# An antibody Fv against *Bradyrhizobium* ParE

The starting design is an antibody Fv that sits across the N-terminal strand and adjoining helix of the plasmid stabilization system protein ParE from *Bradyrhizobium*. All structures and outcomes here are model predictions; none is an experimental measurement.

Target sequence: MNIRYTLPALADLDSILTYIAEASPQGAARVQKRIQDVIGLLLAHPEIGLRTDDPDIRRLTTTPYPFLVIYEIGTQEIIIHAIRHGARDPGRMPGARDSD

Starting design: VH: EVQLLESGGGLVQPGGSLRLSCAASGFTLDDFLMSWVRQAPGKGLEWVSSILIIVDNIYYADSVKGRFTISRDNSKNTLYLQMNSLRAEDTAVYYCARLVSVFASSTSGEPVWGQGTTVTVSS VL: QAVLTQPASLSASPGASASLTCTLRSGLSVGGYMIYWYQQKPGSPPQYLLRYYSDSLKQQGSGVPSRFSGSKDASANAGILLISGLQSEDEADYYCMIYDEDDVVFGGGTKLTVL

Predicted starting complex, target first:
């Protein structure tokens, strides 16, 4: 079981961390580590995220931070589709699509 | 200072092979999505392949899948593109590019491009 | 249908403004994409200019003059690169780019001429 990022998910992460780092480099480092740790848990516990309206897509919170890891459980990999801000409109994050 | 330096371009016959190299300095390849982008004479930019080294995620354009292989040597801080079964349509300047930072101690880093290396596929 | 469409050429006078568009195909909504912009002068590699998602989520490239800016036109489903106070050195090819699933996608490029 491996982690696979879609390219939009990488762009989401880069944008979020760049934005935080402008005000707080230490804050960006803490958020980065938390997101990495949460995604790492999916290798051992792929089903810990909540199901969404799409039966193939789950979301996992990065408590205490407001970010959501949007992912899919594939045959041999966990696919990270997006990193969304939970308090913002999900359609405004990088990589959002018109169709579900 | 961040720099990317490509090498390994040349003249090759259709069906032949070449290996391109991209030596990176001023940063660690592991921290970024590293890419090859090509530009045919008088044409626009066309993405070829990317690798996110820290998790070994590899991406190919459909036009090169099965013929090209992206790889790296972390001890030399060098990215490679092995090109097999070359076609006339592969003739281009090949650029190495550093894209997004995802898992680096540096949480920001803008895209950087090398100077390019020229591949000509001709009988 | 191409994923990103840019006009092949655009001309504008020195001191004026140029608005370069990058239109996403039907089925994609510009509001959901970070739009990256690159400048390329003849004989040189592309250079990063900026990226734009929203006014609260954007980045200007190092050393890129503030007269370069990004925006979006949702009704046209397009990213916009605005260059104000045009100078002769702004004459170049301009490319937009997005990340879409497992692909990095470039527009066809716009040749900007400053007359």
């Amino acid at each position: 079981m491996n982690i696979r990022y879609t390219l939009p998910a990488l762009a989401d992460l880069d944008s979020i961390l760049t934005y935080i780092a402008e005000a707080s480099p230490q804050g960006a480092a803490r958020v980065q580590k938390r997101i990495q740790d949460v995604i790492g848990l999916l290798l051992a516990h792929p089903e810990i995220g909540l199901r969404t309206d799409d039966p193939d897509i789950r979301r996992l919170t990065t408590t205490p931070y407001p970010f959501l890891v949007i992912y899919e459980i594939g045959t041999q990999e966990i696919i990270i589709h997006a990193i969304r801000h939970g308090a913002r409109d999900p359609g405004r994050m990088p990589g959002a699509r018109d169709s579900d | 200072e961040v720099q990317l330096l490509e090498s390994g371009g040349g003249l090759v016959q259709p069906g032949g092979s070449l290996r391109l190299s991209c030596a990176a300095s001023g940063f660690t390849l592991d921290d970024f999505l590293m890419s090859w982008v090509r530009q045919a004479p008088g044409k626009g930019l066309e993405w070829v392949s990317s690798i996110l080294i820290i998790v070994d995620n590899i991406y190919y354009a459909d036009s090169v899948k099965g013929r090209f292989t992206i790889s790296r040597d972390n001890s030399k801080n060098t990215l490679y593109l092995q090109m097999n079964s070359l076609r006339a349509e592969d003739t281009a300047v090949y650029y190495c590019a550093r894209l997004v930072s995802v898992f680096a101690s540096s949480t920001s880093g803008e895209p950087v491009w090398g100077q390019g290396t020229t591949v000509t596929v001709s009988s | 249908q191409a994923v990103l469409t840019q006009p092949a050429s655009l001309s504008a006078s020195p001191g004026a403004s140029a608005s370069l568009t990058c239109t996403l195909r039907s089925g994609l909504s510009v509001g959901g994409y970070m739009i990256y912009w690159y400048q390329q002068k003849p004989g040189s590699p592309p250079q990063y200019l900026l990226r734009y998602y929203s006014d609260s989520l954007k980045q200007q490239g190092s050393g890129v003059p503030s007269r370069f800016s990004g925006s979006k036109d949702a009704s046209a489903n397009a990213g916009i690169l605005l260059i104000s106070g045009l100078q002769s050195e702004d004459e170049a090819d301009y490319y937009c780019m997005i990340y879409d699933e497992d692909d990095v996608v470039f527009g066809g490029g716009t040749k900007l001429t400053v007359l």

Numbering is sequential along each chain. In CDR-H2, heavy-chain N57, I58 and Y59 hydrogen-bond to the target strand at I3–Y5. CDR-H3 and CDR-L3 cover the helix carrying target L7, L10 and A11, with CDR-H3 extending to target Q32 and Q36. Light-chain D102 and R51 form salt bridges with target R4 and D14, respectively, while CDR-L1 and CDR-L2 meet the target's C-terminal loop.

## The CDR3 loops and the light-chain rim

Heavy-chain S101→K/light-chain E101→R ranks higher than the starting design and becomes the running best. Heavy-chain residue 101 only grazes target D14 in either form. The light-chain arginine keeps the backbone hydrogen bond with target L7, but replaces a salt bridge to target R97 with a nearby like charge. These contacts do not explain the gain.

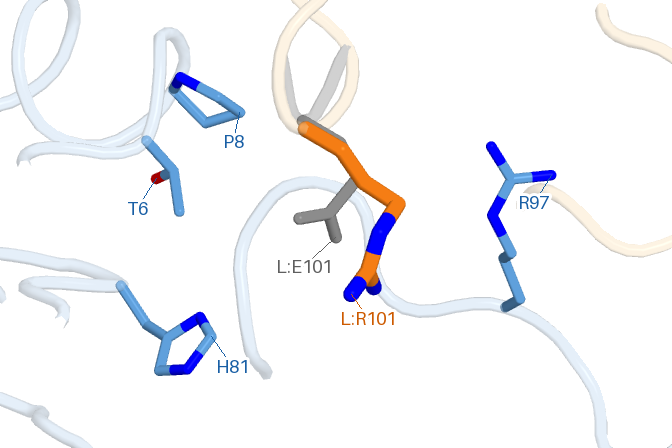
Light-chain E101→R near target T6, P8, H81 and R97, with the old side chain gray, the new one orange and target residues blue. Throughout, dashed lines are the polar contacts of just the one model drawn; the text counts only contacts that most of the models share.

Heavy-chain Y59→M/light-chain G32→Y/light-chain Y53→H is predicted to be strongly deleterious and is discarded. Methionine still lies against target L7, but lacks the tyrosine's contact with target R4 and its hydrogen bond to the target Y5 backbone. The pose shifts, and heavy-chain N57 and I58 lose strand contacts. Light-chain Y32 reaches target R84 and P94, while the histidine makes no lasting contact. Loosening along the strand is a plausible cause, although no mutation is isolated.

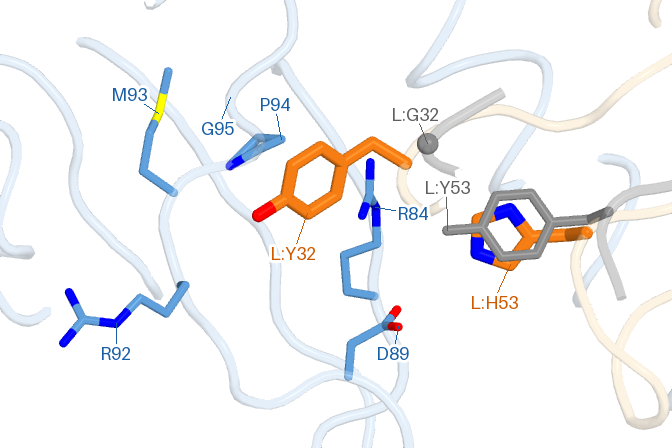
Light-chain G32→Y/Y53→H with target R84, D89 and R92–G95.

Heavy-chain A104→D/S105→Q is predicted to be neutral, leaving the running best unchanged. The alanine's backbone hydrogen bond to target Q32 gives way to a glancing contact, and the new glutamine brushes target A29 and Q32. That hydrogen bond appears dispensable in this combination.

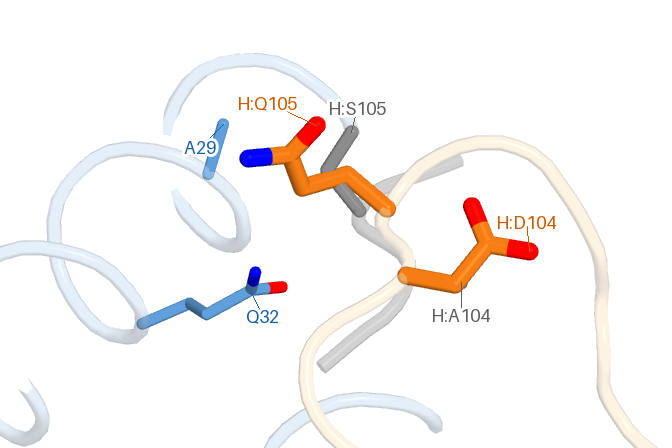
Heavy-chain A104→D/S105→Q beside target A29 and Q32.

Light-chain L57→D is predicted to strengthen binding and is carried forward. Leucine rests against target S15, whereas aspartate hydrogen-bonds to it. A polar side chain probably complements the serine hydroxyl better than a hydrocarbon can.

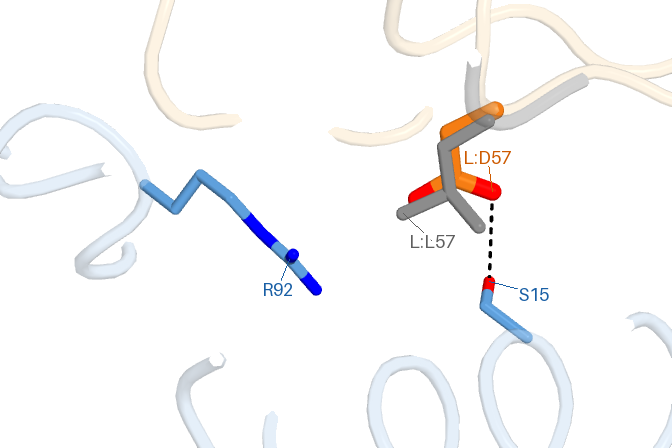
Light-chain L57→D with target S15 and R92.

## The strand edge and surrounding loops

Heavy-chain V55→F/Y59→I ranks far lower than the running best and is dropped. Phenylalanine preserves the valine's packing against target Y5. Isoleucine, like methionine earlier, retains only the contact with target L7, and heavy-chain N57 and I58 again lose interactions with target I3 and R4. The repeated pattern suggests that the tyrosine's ring and hydroxyl help hold CDR-H2 against the strand.

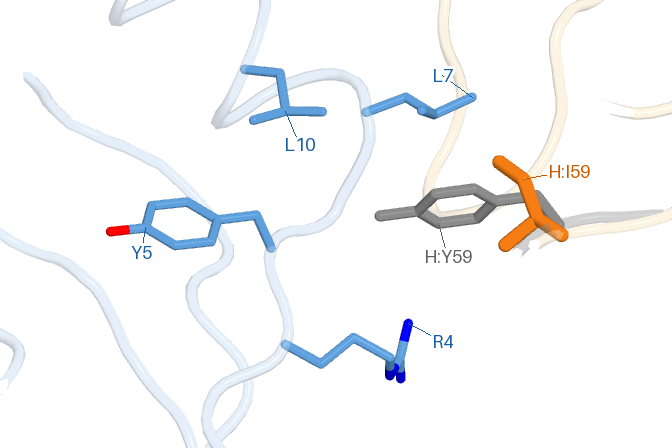
Heavy-chain Y59→I among target R4, Y5, L7 and L10.

The mutant heavy-chain I58→E/light-chain G32→W/light-chain D57→N ranks about level with the running best and is not adopted. Heavy-chain residue 58 bonds to target R4 through its backbone, which glutamate also does. Glycine skims the target's C-terminal loop, and tryptophan finds no stable partner there. Asparagine keeps only faint contact with target S15, so the earlier gain at this position may owe more to replacing leucine with a polar residue than to one hydrogen bond.

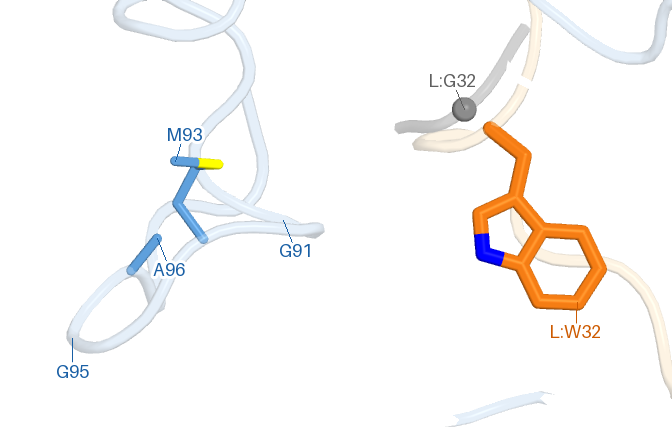
Light-chain G32→W near target G91, M93, G95 and A96.

Heavy-chain F103→R/light-chain S29→W/light-chain Y99→F is computed to be favorable, and all three mutations enter the running best. Arginine stays against target Q32 but gives up target Q36. Light-chain residue 29 has no persistent contact before or after, and light-chain F99 covers target L7, P8 and A11 as tyrosine does. Elsewhere, heavy-chain A104 gains packing with target A29 and Q32, and heavy-chain L33 with target L10, while heavy-chain V100 loses target A11. Closer seating on the helices may underlie the gain, which cannot be assigned to one mutation.

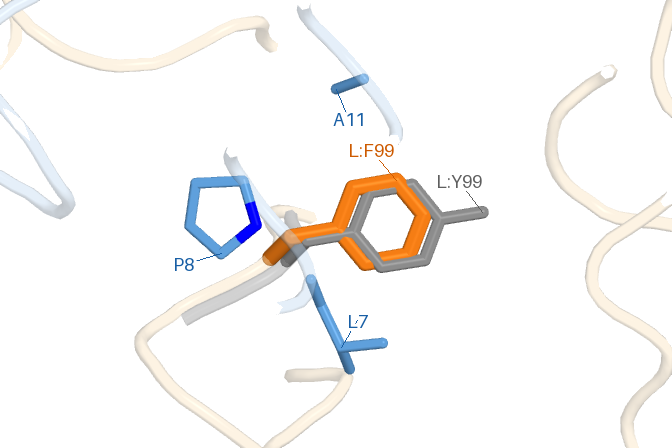
Light-chain Y99→F against target L7, P8 and A11.

Heavy-chain Y59→G/A104→K is predicted to be severely damaging, so the running best stands. The mutant cannot be placed reliably on the target, and its contacts are unknown. Glycine removes the side chain that spans target R4, Y5 and L7, while lysine adds bulk where alanine fits against target A28, A29 and Q32. Either could contribute.

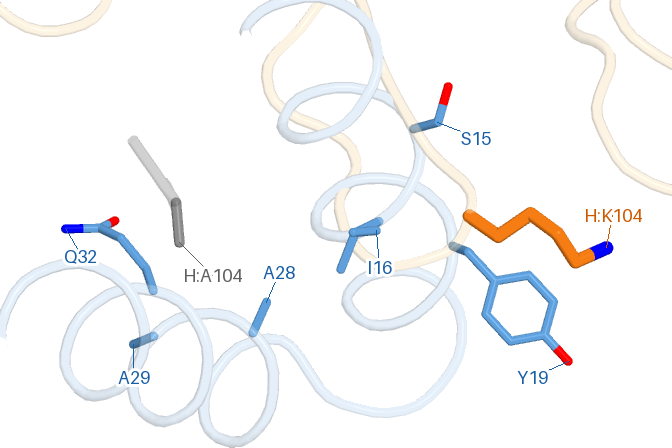
Heavy-chain A104→K, overlaid on the earlier design's pose, with target S15, I16, Y19, A28, A29 and Q32.

With heavy-chain N57→D/heavy-chain V100→M/light-chain R101→K, the design ranks far lower and is set aside. Methionine adds target A11 to the valine's contacts, and lysine preserves the backbone bond with target L7. Aspartate, however, loses the asparagine's hydrogen bonds to the backbone of target I3 and Y5, and heavy-chain L52 and V55 no longer pack against target Y5. A likely reason is that an amide both donates and accepts hydrogen bonds, whereas a carboxylate only accepts them.

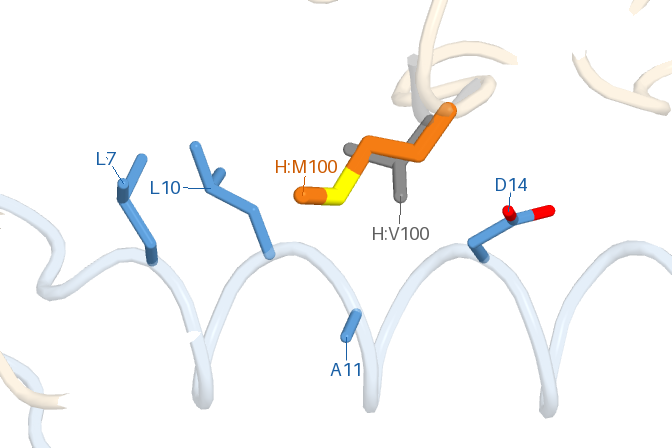
Heavy-chain V100→M with target L7, L10, A11 and D14.

## The light-chain face and neighboring CDR-H2

Light-chain F99→W/D102→W is predicted to weaken binding greatly and is rejected. Light-chain W99 covers the same target residues as phenylalanine. Light-chain W102 trades the salt bridge to target R4 for packing against target R4, T6 and I79, and heavy-chain Y59 loses its contact with that arginine. Added bulk seems a poor substitute for the charge pair, though either tryptophan may be responsible.

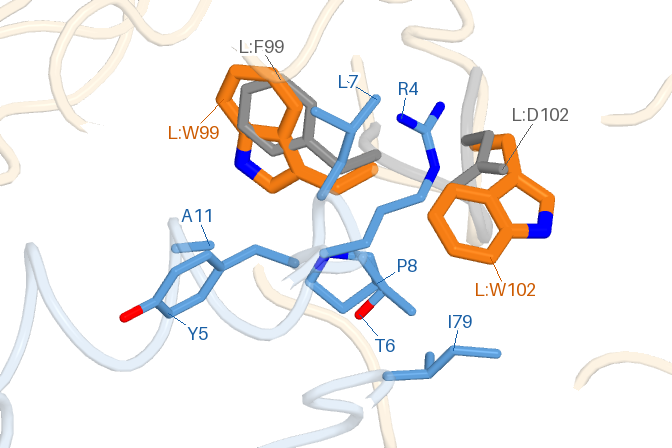
Light-chain F99→W/D102→W with target R4–P8, A11 and I79.

Light-chain R51→N/Y53→E/F99→Y is computed to be unfavorable and is not kept. The framework arginine's salt bridge to target D14 disappears, as does the packing of light-chain Y53 against target R92. The restored light-chain Y99 keeps the phenylalanine's contacts. New packing, by heavy-chain V100 on target A11 and light-chain Q59 on target T18, apparently does not compensate.

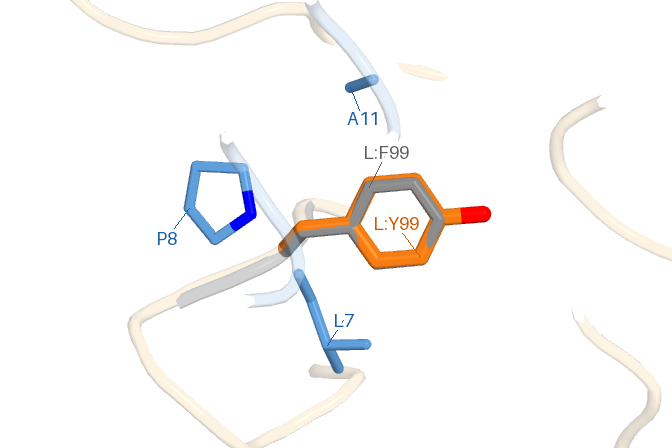
Light-chain F99→Y beside target L7, P8 and A11.

On its own, light-chain Y53→S is predicted to be tolerated without benefit, and tyrosine stays. Serine also gives up the contact with target R92, which therefore seems to matter little. This makes the lost salt bridge a likelier explanation for the preceding mutant, although its glutamate or restored tyrosine could also contribute.

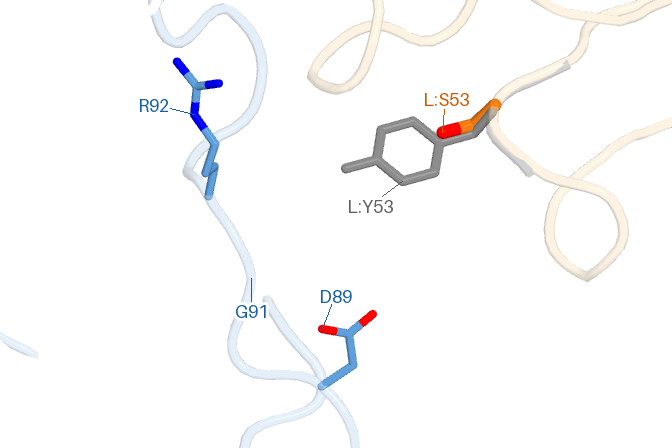
Light-chain Y53→S near target D89, G91 and R92.

For light-chain F99→L, the predicted effect is neutral, and phenylalanine is retained. Leucine still covers target L7 and P8 but no longer packs against target A11. This patch appears to accept a hydrophobic side chain without an aromatic ring.

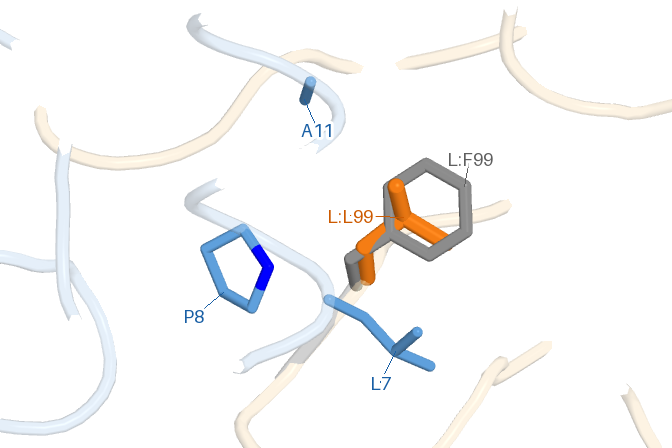
Light-chain F99→L with target L7, P8 and A11.

Light-chain D100→G ranks about the same as the running best and does not replace it. Aspartate only skims target P8 and G95, and glycine is similarly marginal at target L7 and P8. The starting salt bridge from this position to target R97 is already absent, so there is probably little to lose.

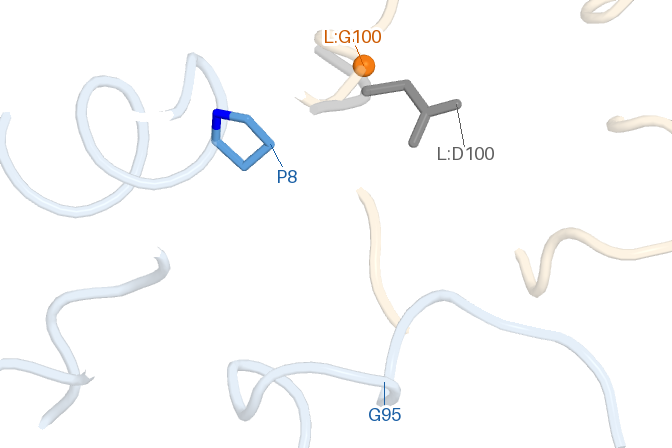
Light-chain D100→G near target P8 and G95.

Heavy-chain N57→V/light-chain V104→I is predicted to be highly deleterious and is discarded. Light-chain residue 104 just brushes target L7 in both forms. Heavy-chain V57, whose side chain cannot hydrogen-bond, loses the asparagine's hold on target I3–Y5. As in the aspartate mutant, neighboring heavy-chain packing on target Y5 and L10 is also lost, which again points to the missing amide.

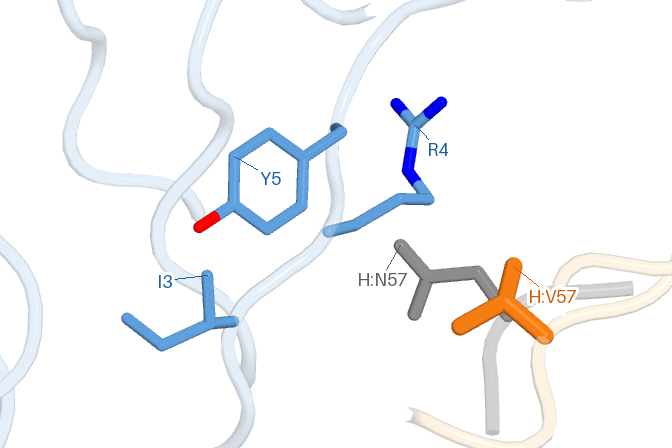
Heavy-chain N57→V alongside target I3, R4 and Y5.

## The interface as a whole

The overall best design combines heavy-chain S101→K/F103→R with light-chain S29→W/L57→D/Y99→F/E101→R. It ranks far higher than the start, and its interface is predicted with confidence. In this model, light-chain D57 also forms a salt bridge with target R92, and the heavy-chain K101 backbone hydrogen-bonds to target D14.

Final design: VH: EVQLLESGGGLVQPGGSLRLSCAASGFTLDDFLMSWVRQAPGKGLEWVSSILIIVDNIYYADSVKGRFTISRDNSKNTLYLQMNSLRAEDTAVYYCARLVKVRASSTSGEPVWGQGTTVTVSS VL: QAVLTQPASLSASPGASASLTCTLRSGLWVGGYMIYWYQQKPGSPPQYLLRYYSDSDKQQGSGVPSRFSGSKDASANAGILLISGLQSEDEADYYCMIFDRDDVVFGGGTKLTVL

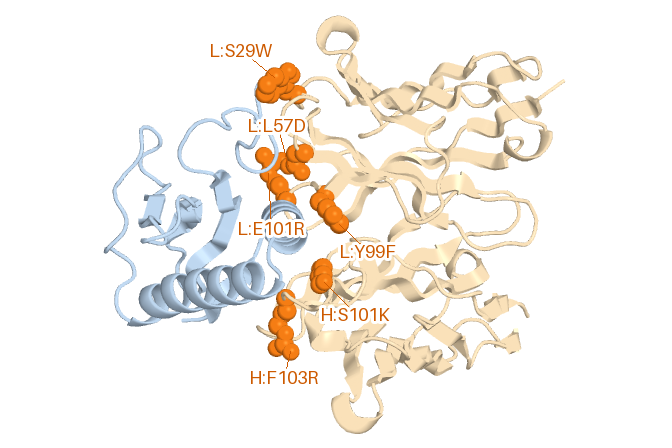
The whole final complex, with the target pale blue, the binder pale orange and side chains that differ from the start as orange spheres.

The predictions favor a binder that satisfies the backbone of the target's N-terminal strand, using asparagine at heavy-chain 57 and tyrosine at heavy-chain 59. Every mutant replacing either ranks far lower, although each carries other mutations. They also favor keeping an acid at light-chain 102 opposite target R4 and a base at light-chain 51 opposite target D14, again on evidence from combined mutations.

The hydrophobic surface from target Y5 to A11 is covered by heavy-chain L33, L52, V55, V100 and V102 and by light-chain 99, where phenylalanine and leucine serve about equally. Beside target S15, a small polar residue at light-chain 57 is preferred to leucine. Light-chain 53 and 100, near the C-terminal loop, tolerate smaller side chains. What the predictions most discourage is giving up the strand hydrogen bonds or the charge pairs with target R4 and D14, even in exchange for more hydrophobic contact.